# Shaping a minibinder against a Paenibacillus DUF1934 protein

The starting design is a helical minibinder of 65 residues that lies across the strands and adjoining loops of its target, a DUF1934 domain-containing protein from Paenibacillus.

Target sequence: MPDMKIAGIRLLSRQDGEEVLQEMPGEVMAMGQALYVKYKEPANEQGQETRTTLKITTDTVKMIRHGAVESEQSFQQERKHPGFYRAAYTSFNLSTHTHTLVMDMQGMYGQIRWTYDLYVYDECVGHFDISVDIQEETQS

Starting design: SYIEEIEAAIDLSTRRGRRIRKYFRILRGNLPEDLRELISGKTPAEALAYVIESLDGLAEAVSNN

Predicted structure:
């Protein structure tokens, strides 16, 4: 089994000039040709958790969410990928059209940034700019 | 209309409200059947709570405010 490492995860999401920053502990593991990053999203107002796994290859990010939100979205520069979203009272087919995908990694740590348009039933619901920083755990 | 009343109840002073309004304006003609049945017979304010719970997770990171 490859070693899991504890890491600090910073997720910055920009939409329509609004920014949301989340910071949480997570785990990183290199396996095969992919890097896996796992973290928990903050609990929703009902106290329900969502766990996120990012599968990162040289040219693709796949985001898998499990829990209160069940979803899969794939991001690859200048490509449109199908996905799905399921939550409390709704289930949508999604598509993501990724415009840029930039990775600045040293081993298991670094920054991944991508921009994309999100489609639900062929309707563009937003444009997103996502930055994920994966940092080696700071000793205290 | 009822759908327009739900939209008007969204609190635009918050980041979450502005995000939900954007999603709702685009998706209101294609709401899932289960959600439509659930909000049937509710006041617009009550229906909005269910709409928020259903759509809030479309963003990868959300503010609770």
């Amino acid at each position: 089994m490859p070693d899991m490492k504890i890491a600090g995860i910073r997720l910055l999401s920009r939409q329509d000039g609004e920014e949301v920053l989340q910071e949480m502990p997570g785990e990183v593991m290199a396996m095969g040709q992919a890097l896996y990053v796992k973290y928990k999203e903050p609990a929703n107002e009902q106290g329900q958790e969502t766990r996120t796994t990012l599968k990162i290859t040289t040219d693709t990010v796949k985001m898998i969410r499990h829990g209160a939100v069940e979803s899969e979205q794939s991001f690859q520069q200048e490509r449109k990928h199908p996905g799905f979203y399921r939550a409390a009272y709704t289930s949508f087919n999604l598509s993501t059209h990724t415009h840029t995908l930039v990775m600045d990694m040293q081993g298991m740590y670094g920054q991944i940034r991508w921009t994309y348009d999100l489609y639900v039933y062929d309707e563009c619901v937003g444009h997103f700019d996502i930055s994920v920083d994966i940092q080696e755990e700071t000793q205290s | 209309s009822y759908i327009e009343e739900i939209e008007a109840a969204i609190d635009l002073s918050t980041r979450r409200g502005r995000r939900i309004r954007k999603y709702f304006r685009i998706l209101r003609g294609n709401l899932p059947e289960d959600l439509r049945e659930l909000i049937s017979g509710k006041t617009p304010a009550e229906a909005l709570a269910y709409v928020i719970e259903s759509l809030d997770g479309l963003a990868e990171a959300v503010s609770n405010n």

On binder helix 2, Arg16, Arg18 and Lys22 form salt bridges with target Glu45, Glu18 and Asp16, respectively. Binder Leu27, Pro32 and Leu55 gather around target Phe92, while helices 3 and 4 meet target Tyr89. The loop after helix 4 runs over the strands, its backbone hydrogen bonding to target Arg65 and Tyr85.

All structures and outcomes here come from comparing computed models, not from measurement. Each candidate is judged against the baseline, the best design so far. Residues belong to the binder unless marked as the target's.

## 1. Glu60Pro

Glu60Pro ranks better and becomes the baseline. The loop glutamate lies against target Met63 and hydrogen bonds to target Tyr116. Proline gives up that bond but meets target Met63, Phe128 and Ile130, a hydrophobic patch that plausibly suits its ring better than a charge.

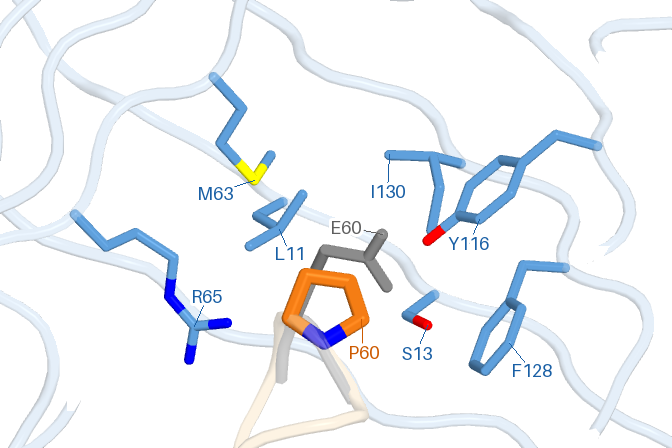
Glu60Pro, with the old side chain gray, the new one orange and target residues, including Met63, Phe128 and Ile130, blue. Throughout, dashed lines are the polar contacts of just the one model drawn; the text counts only contacts that most of the models share.

## 2. Leu55Ile and Asp56His

With Leu55Ile and Asp56His, the modelled interaction gets much weaker. Ile55 keeps target Phe92 and adds target Tyr85 and Leu94, while His56 reaches target Phe128. However, the binder shifts and loses the Arg16 and Arg18 salt bridges, which may outweigh these gains on helix 4.

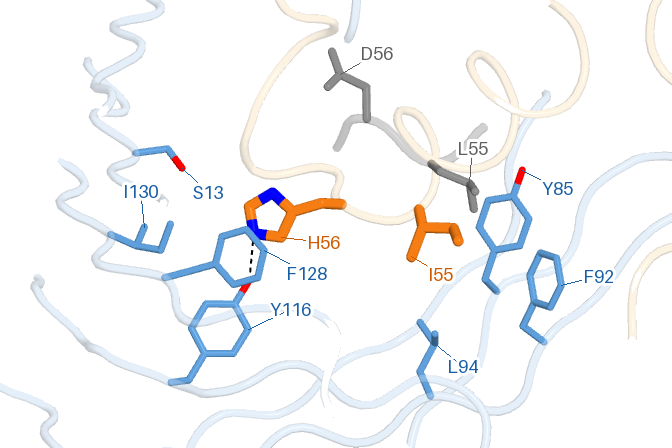
Leu55Ile and Asp56His near target Tyr85, Phe92 and Phe128, with the old binder overlaid on the new pose.

## 3. Tyr23Arg and Pro32Arg

Tyr23Arg with Pro32Arg ranks worse. Arg23 preserves tyrosine's hydrogen bond to target Gln15 but not its packing. Arg32 finds no stable partner, whereas proline rests on target Thr90 and Phe92. Either loss could contribute.

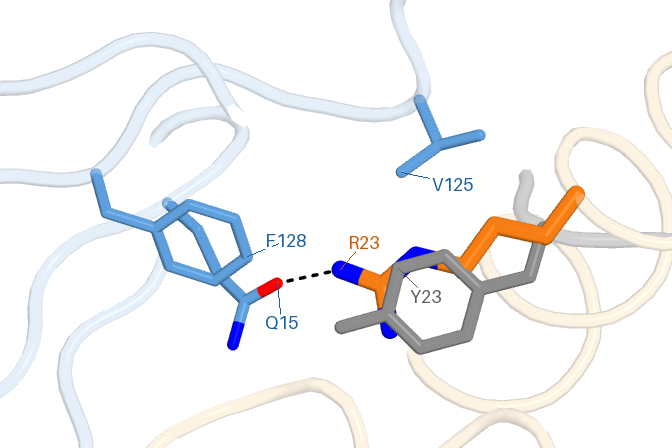
Tyr23Arg beside target Gln15, Val125 and Phe128.

## 4. Leu58Ile and Ala59Pro

Combining Leu58Ile and Ala59Pro is predicted to be damaging. Residue 58 stays on target Tyr85 but trades target Leu118 for Phe92, and Pro59 reaches target Gln73. Leu55 loses target Phe92, suggesting that the altered loop disturbs neighbouring packing.

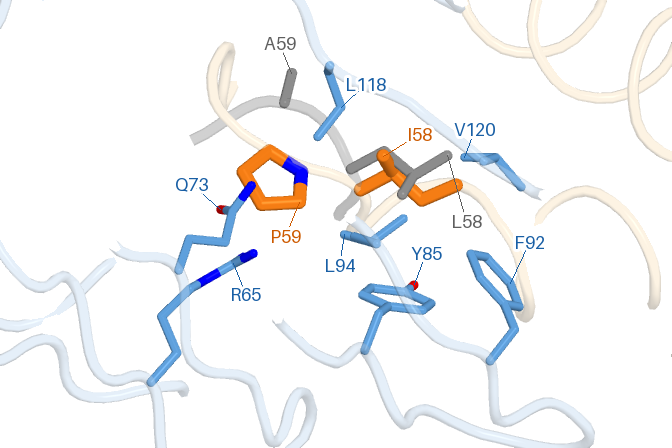
Leu58Ile and Ala59Pro with target Gln73, Tyr85, Phe92 and Leu118.

## 5. Arg16Tyr and Ala59Lys

The candidate carrying Arg16Tyr and Ala59Lys ranks far worse. It cannot be placed reliably, so its contacts are unknown. Tyrosine cannot reproduce the salt bridge to target Glu45, and lysine may bring positive charge near target Arg65, but neither effect is isolated.

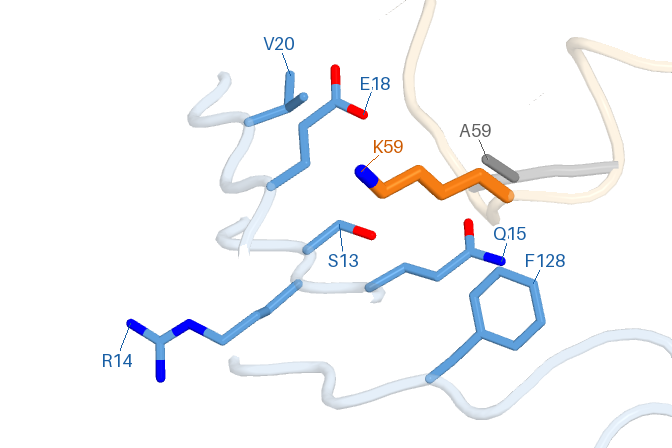
Ala59Lys with target Gln15, Glu18 and Phe128.

## 6. Leu58Arg

Leu58Arg alone is predicted to be severely damaging. Leucine nestles against target Tyr85 and Leu118, whereas the arginine variant has no dependable pose. A long, charged side chain probably fits this hydrophobic site poorly.

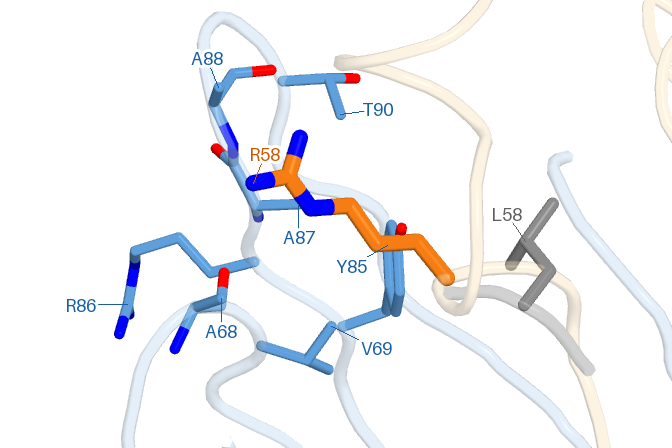
Leu58Arg overlaid on the earlier pose, near target Val69, Tyr85 and Ala87.

## 7. Tyr50Phe and Gly57Ala

Together, Tyr50Phe and Gly57Ala weaken the modelled interaction. Phe50 still meets target Tyr89, and Ala57 retains the backbone hydrogen bonds while adding packing against target Tyr85. Target Tyr89 loses binder Glu53 but gains a backbone bond with binder Leu35. These modest changes do not clearly explain the decline.

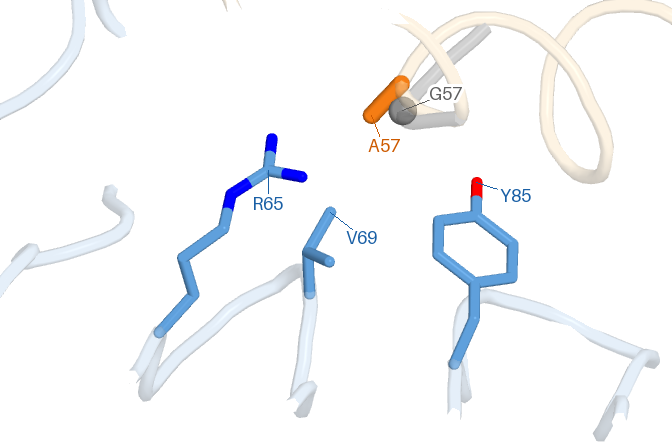
Gly57Ala beside target Arg65, Val69 and Tyr85.

## 8. Arg16Phe and Leu31Phe

Arg16Phe paired with Leu31Phe ranks far worse. No reliable arrangement emerges. The charge that pairs with target Glu45 is again removed, while a bulky ring replaces a loop leucine that only grazes target Tyr121. Their separate costs are unknown.

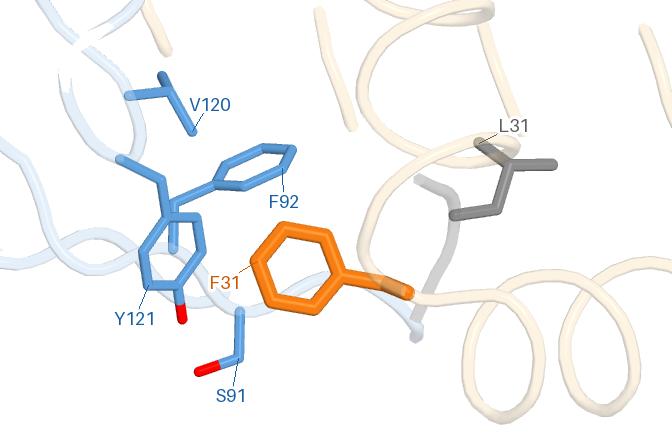
Leu31Phe near target Phe92, Val120 and Tyr121.

## 9. Ile26Gln and Ala61Gln

The modelled interaction weakens sharply with Ile26Gln and Ala61Gln. Residue 26 keeps target Val125 but loses target Glu123. Residue 61 keeps target Leu11 but loses target Val20 and Gln22, and Pro60 leaves target Phe128. Polar glutamines may be poor replacements for nonpolar packing at one or both sites.

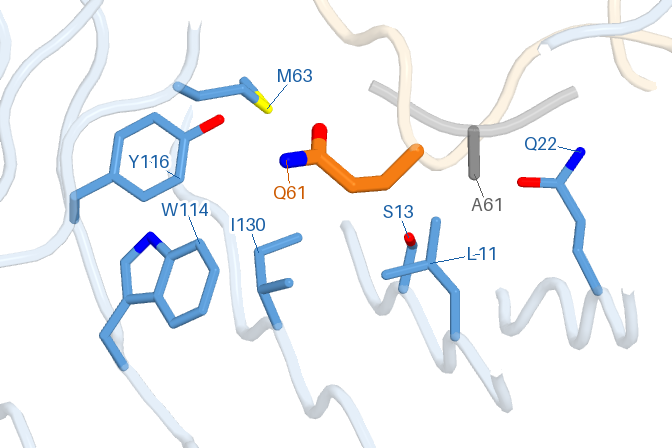
Ala61Gln among target Leu11, Gln22 and Met63.

## 10. Arg19Phe and Glu53Gln

Arg19Phe with Glu53Gln ranks worse. Phe19 reaches target Phe128, where arginine makes little contact, and residue 53 exchanges target Tyr89 for Gln46. Along helix 2, Tyr23 loses its hydrogen bond to target Gln15 and Leu27 leaves target Val120, perhaps outweighing the new aromatic contact.

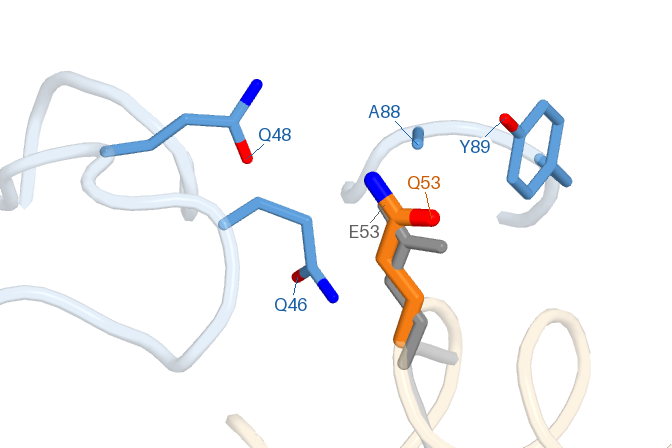
Glu53Gln with target Gln46, Ala88 and Tyr89.

## 11. Leu58Pro and Asn64Ile

Leu58Pro and Asn64Ile are predicted to be highly damaging together. The binder's placement becomes uncertain. Asn64 has no consistent contact to lose, so removing leucine from target Tyr85 and Leu118 is the likelier cause, though the pairing leaves this unproven.

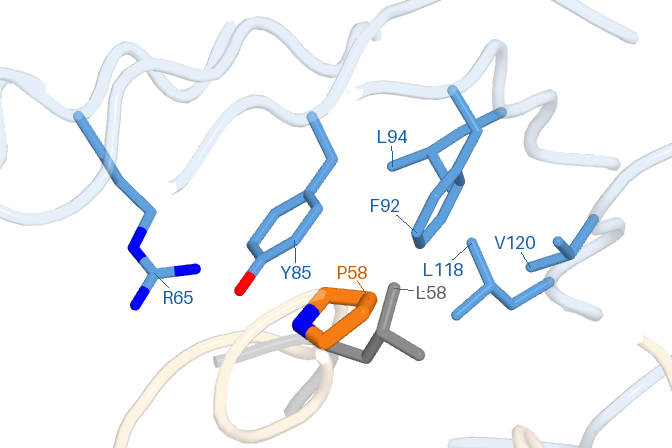
Leu58Pro near target Tyr85, Phe92 and Leu118.

## 12. Arg15Ser and Val62Thr

Arg15Ser with Val62Thr strengthens the modelled interaction, and both substitutions enter the baseline. Residue 15 on helix 2 only brushes the target before and after. In the loop, Thr62 turns a glancing contact with target Gln22 into a backbone hydrogen bond, while elsewhere Arg19 settles against target Gln15 and Leu27 against target Phe92. The pair may improve the overall seating.

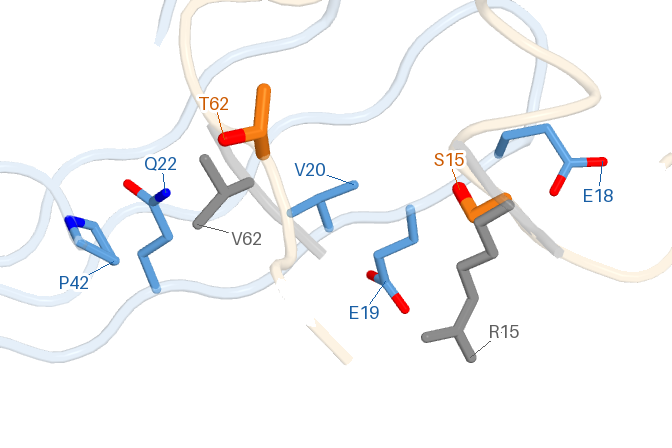
Val62Thr and Arg15Ser with target Glu18, Val20 and Gln22.

## 13. Ala61Phe

Ala61Phe ranks worse than this new baseline. The ring keeps target Leu11 and reaches target Met63, Trp114 and Ile130, but abandons target Val20 and Gln22. Tyr23 also loses target Gln15. As with glutamine here, extra bulk seems to cost contacts elsewhere.

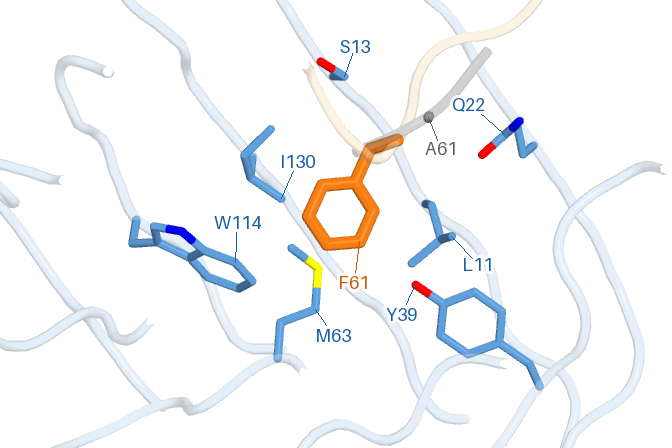
Ala61Phe among target Leu11, Met63, Trp114 and Ile130.

## 14. Pro32Leu

Pro32Leu makes the modelled interaction far weaker. Proline sits against target Thr90 and Phe92, but the leucine variant has no trustworthy placement. Since the candidate with arginine here also declines, proline's constraint on loop shape may matter more than hydrophobicity alone.

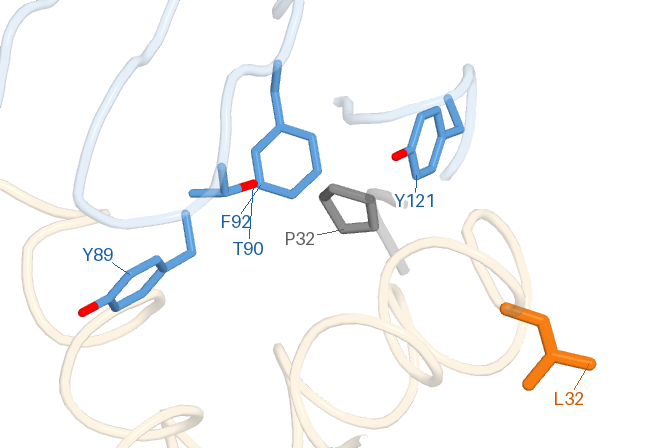
Pro32Leu overlaid on the earlier pose, beside target Tyr89, Thr90 and Phe92.

## 15. Leu31His and Ser63Leu

The combination of Leu31His and Ser63Leu ranks far worse. Both loop positions gain contacts where they had little: His31 hydrogen bonds to target Tyr121, and Leu63 rests on target Val20. Yet the binder shifts and the Arg16 and Arg18 salt bridges break, as in candidate 2, which may explain the drop.

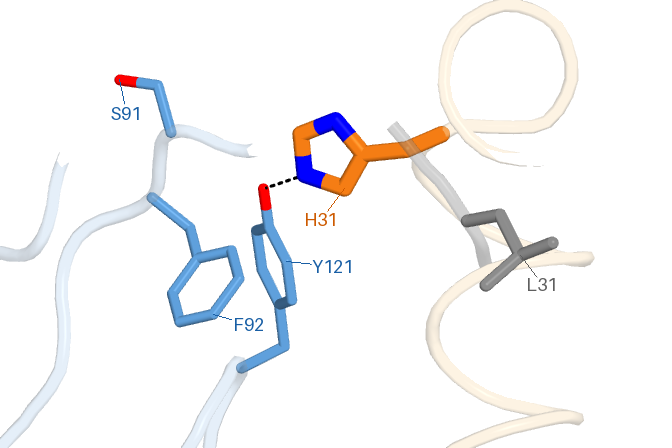
Leu31His beside target Ser91, Phe92 and Tyr121.

## 16. Ile26Ala and Leu38Ala

Ile26Ala with Leu38Ala is predicted to be advantageous, and both are carried forward. Residue 26 keeps target Glu123 and exchanges target Val125 for Val120. Residue 38 stays on target Tyr89, which gains packing from binder Asp34 and a backbone hydrogen bond with binder Leu35. Although Tyr23 loses target Gln15, the smaller side chains may let the helices settle more snugly.

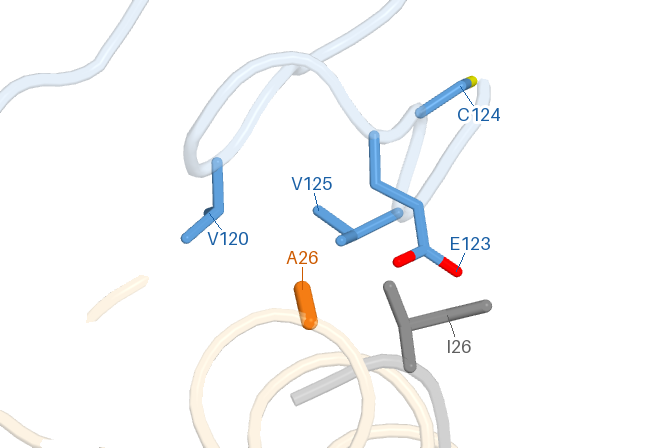
Ile26Ala with target Val120, Glu123 and Val125.

## 17. Ser63Trp

Ser63Trp is predicted to be tolerated, ranking about level with the baseline, and is not retained. Serine scarcely reaches the target, whereas Trp63 forms a backbone hydrogen bond to target Ser13 and covers target Met63, Phe128 and Ile130. Ala61 gains hydrogen bonds but leaves target Leu11. The contacts do not explain why these additions bring no advantage.

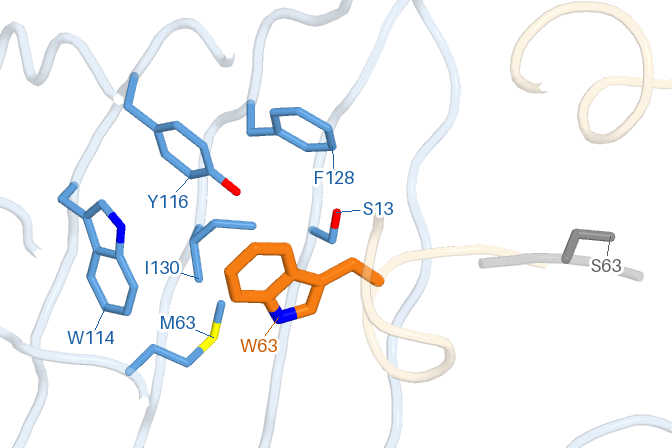
Ser63Trp near target Ser13, Met63, Phe128 and Ile130, with the old binder overlaid on the new pose.

## The resulting design

Candidate 16 is the best overall and ranks far better than the start. It carries Arg15Ser, Ile26Ala, Leu38Ala, Glu60Pro and Val62Thr, and its interface is predicted with confidence.

Final sequence: SYIEEIEAAIDLSTSRGRRIRKYFRALRGNLPEDLREAISGKTPAEALAYVIESLDGLAPATSNN

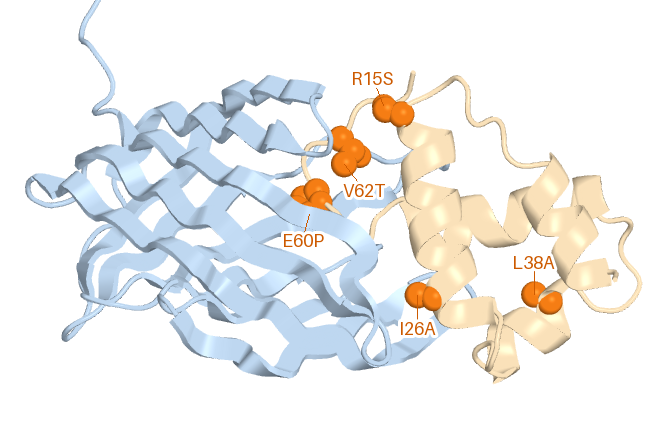
The final complex, with the target pale blue, the binder pale orange and side chains that differ from the start as orange spheres.

## What this target wants from a binder

The predictions favor a compact, nonpolar loop across the target's strands: leucine at 58 against target Tyr85, Phe92 and Leu118, proline at 60 on target Met63, and alanine at 61 beside target Leu11. The backbone at Gly57 and Leu58 supplies hydrogen bonds to target Arg65 and Tyr85.

Nearby, they favor leucines at 27 and 55 on target Phe92, proline at 32 on target Thr90, and Leu35 and Tyr50 around target Tyr89. Positive side chains at 16 and 22 complement target Glu45 and Asp16. Alanines at 26 and 38 are supported only as a pair, as are Ser15 and Thr62.

The predictions argue against charge at 58, bulk at 61 and replacing Pro32. They also disfavor substitutions that gain local contacts while pulling helix 2 away from its salt bridges.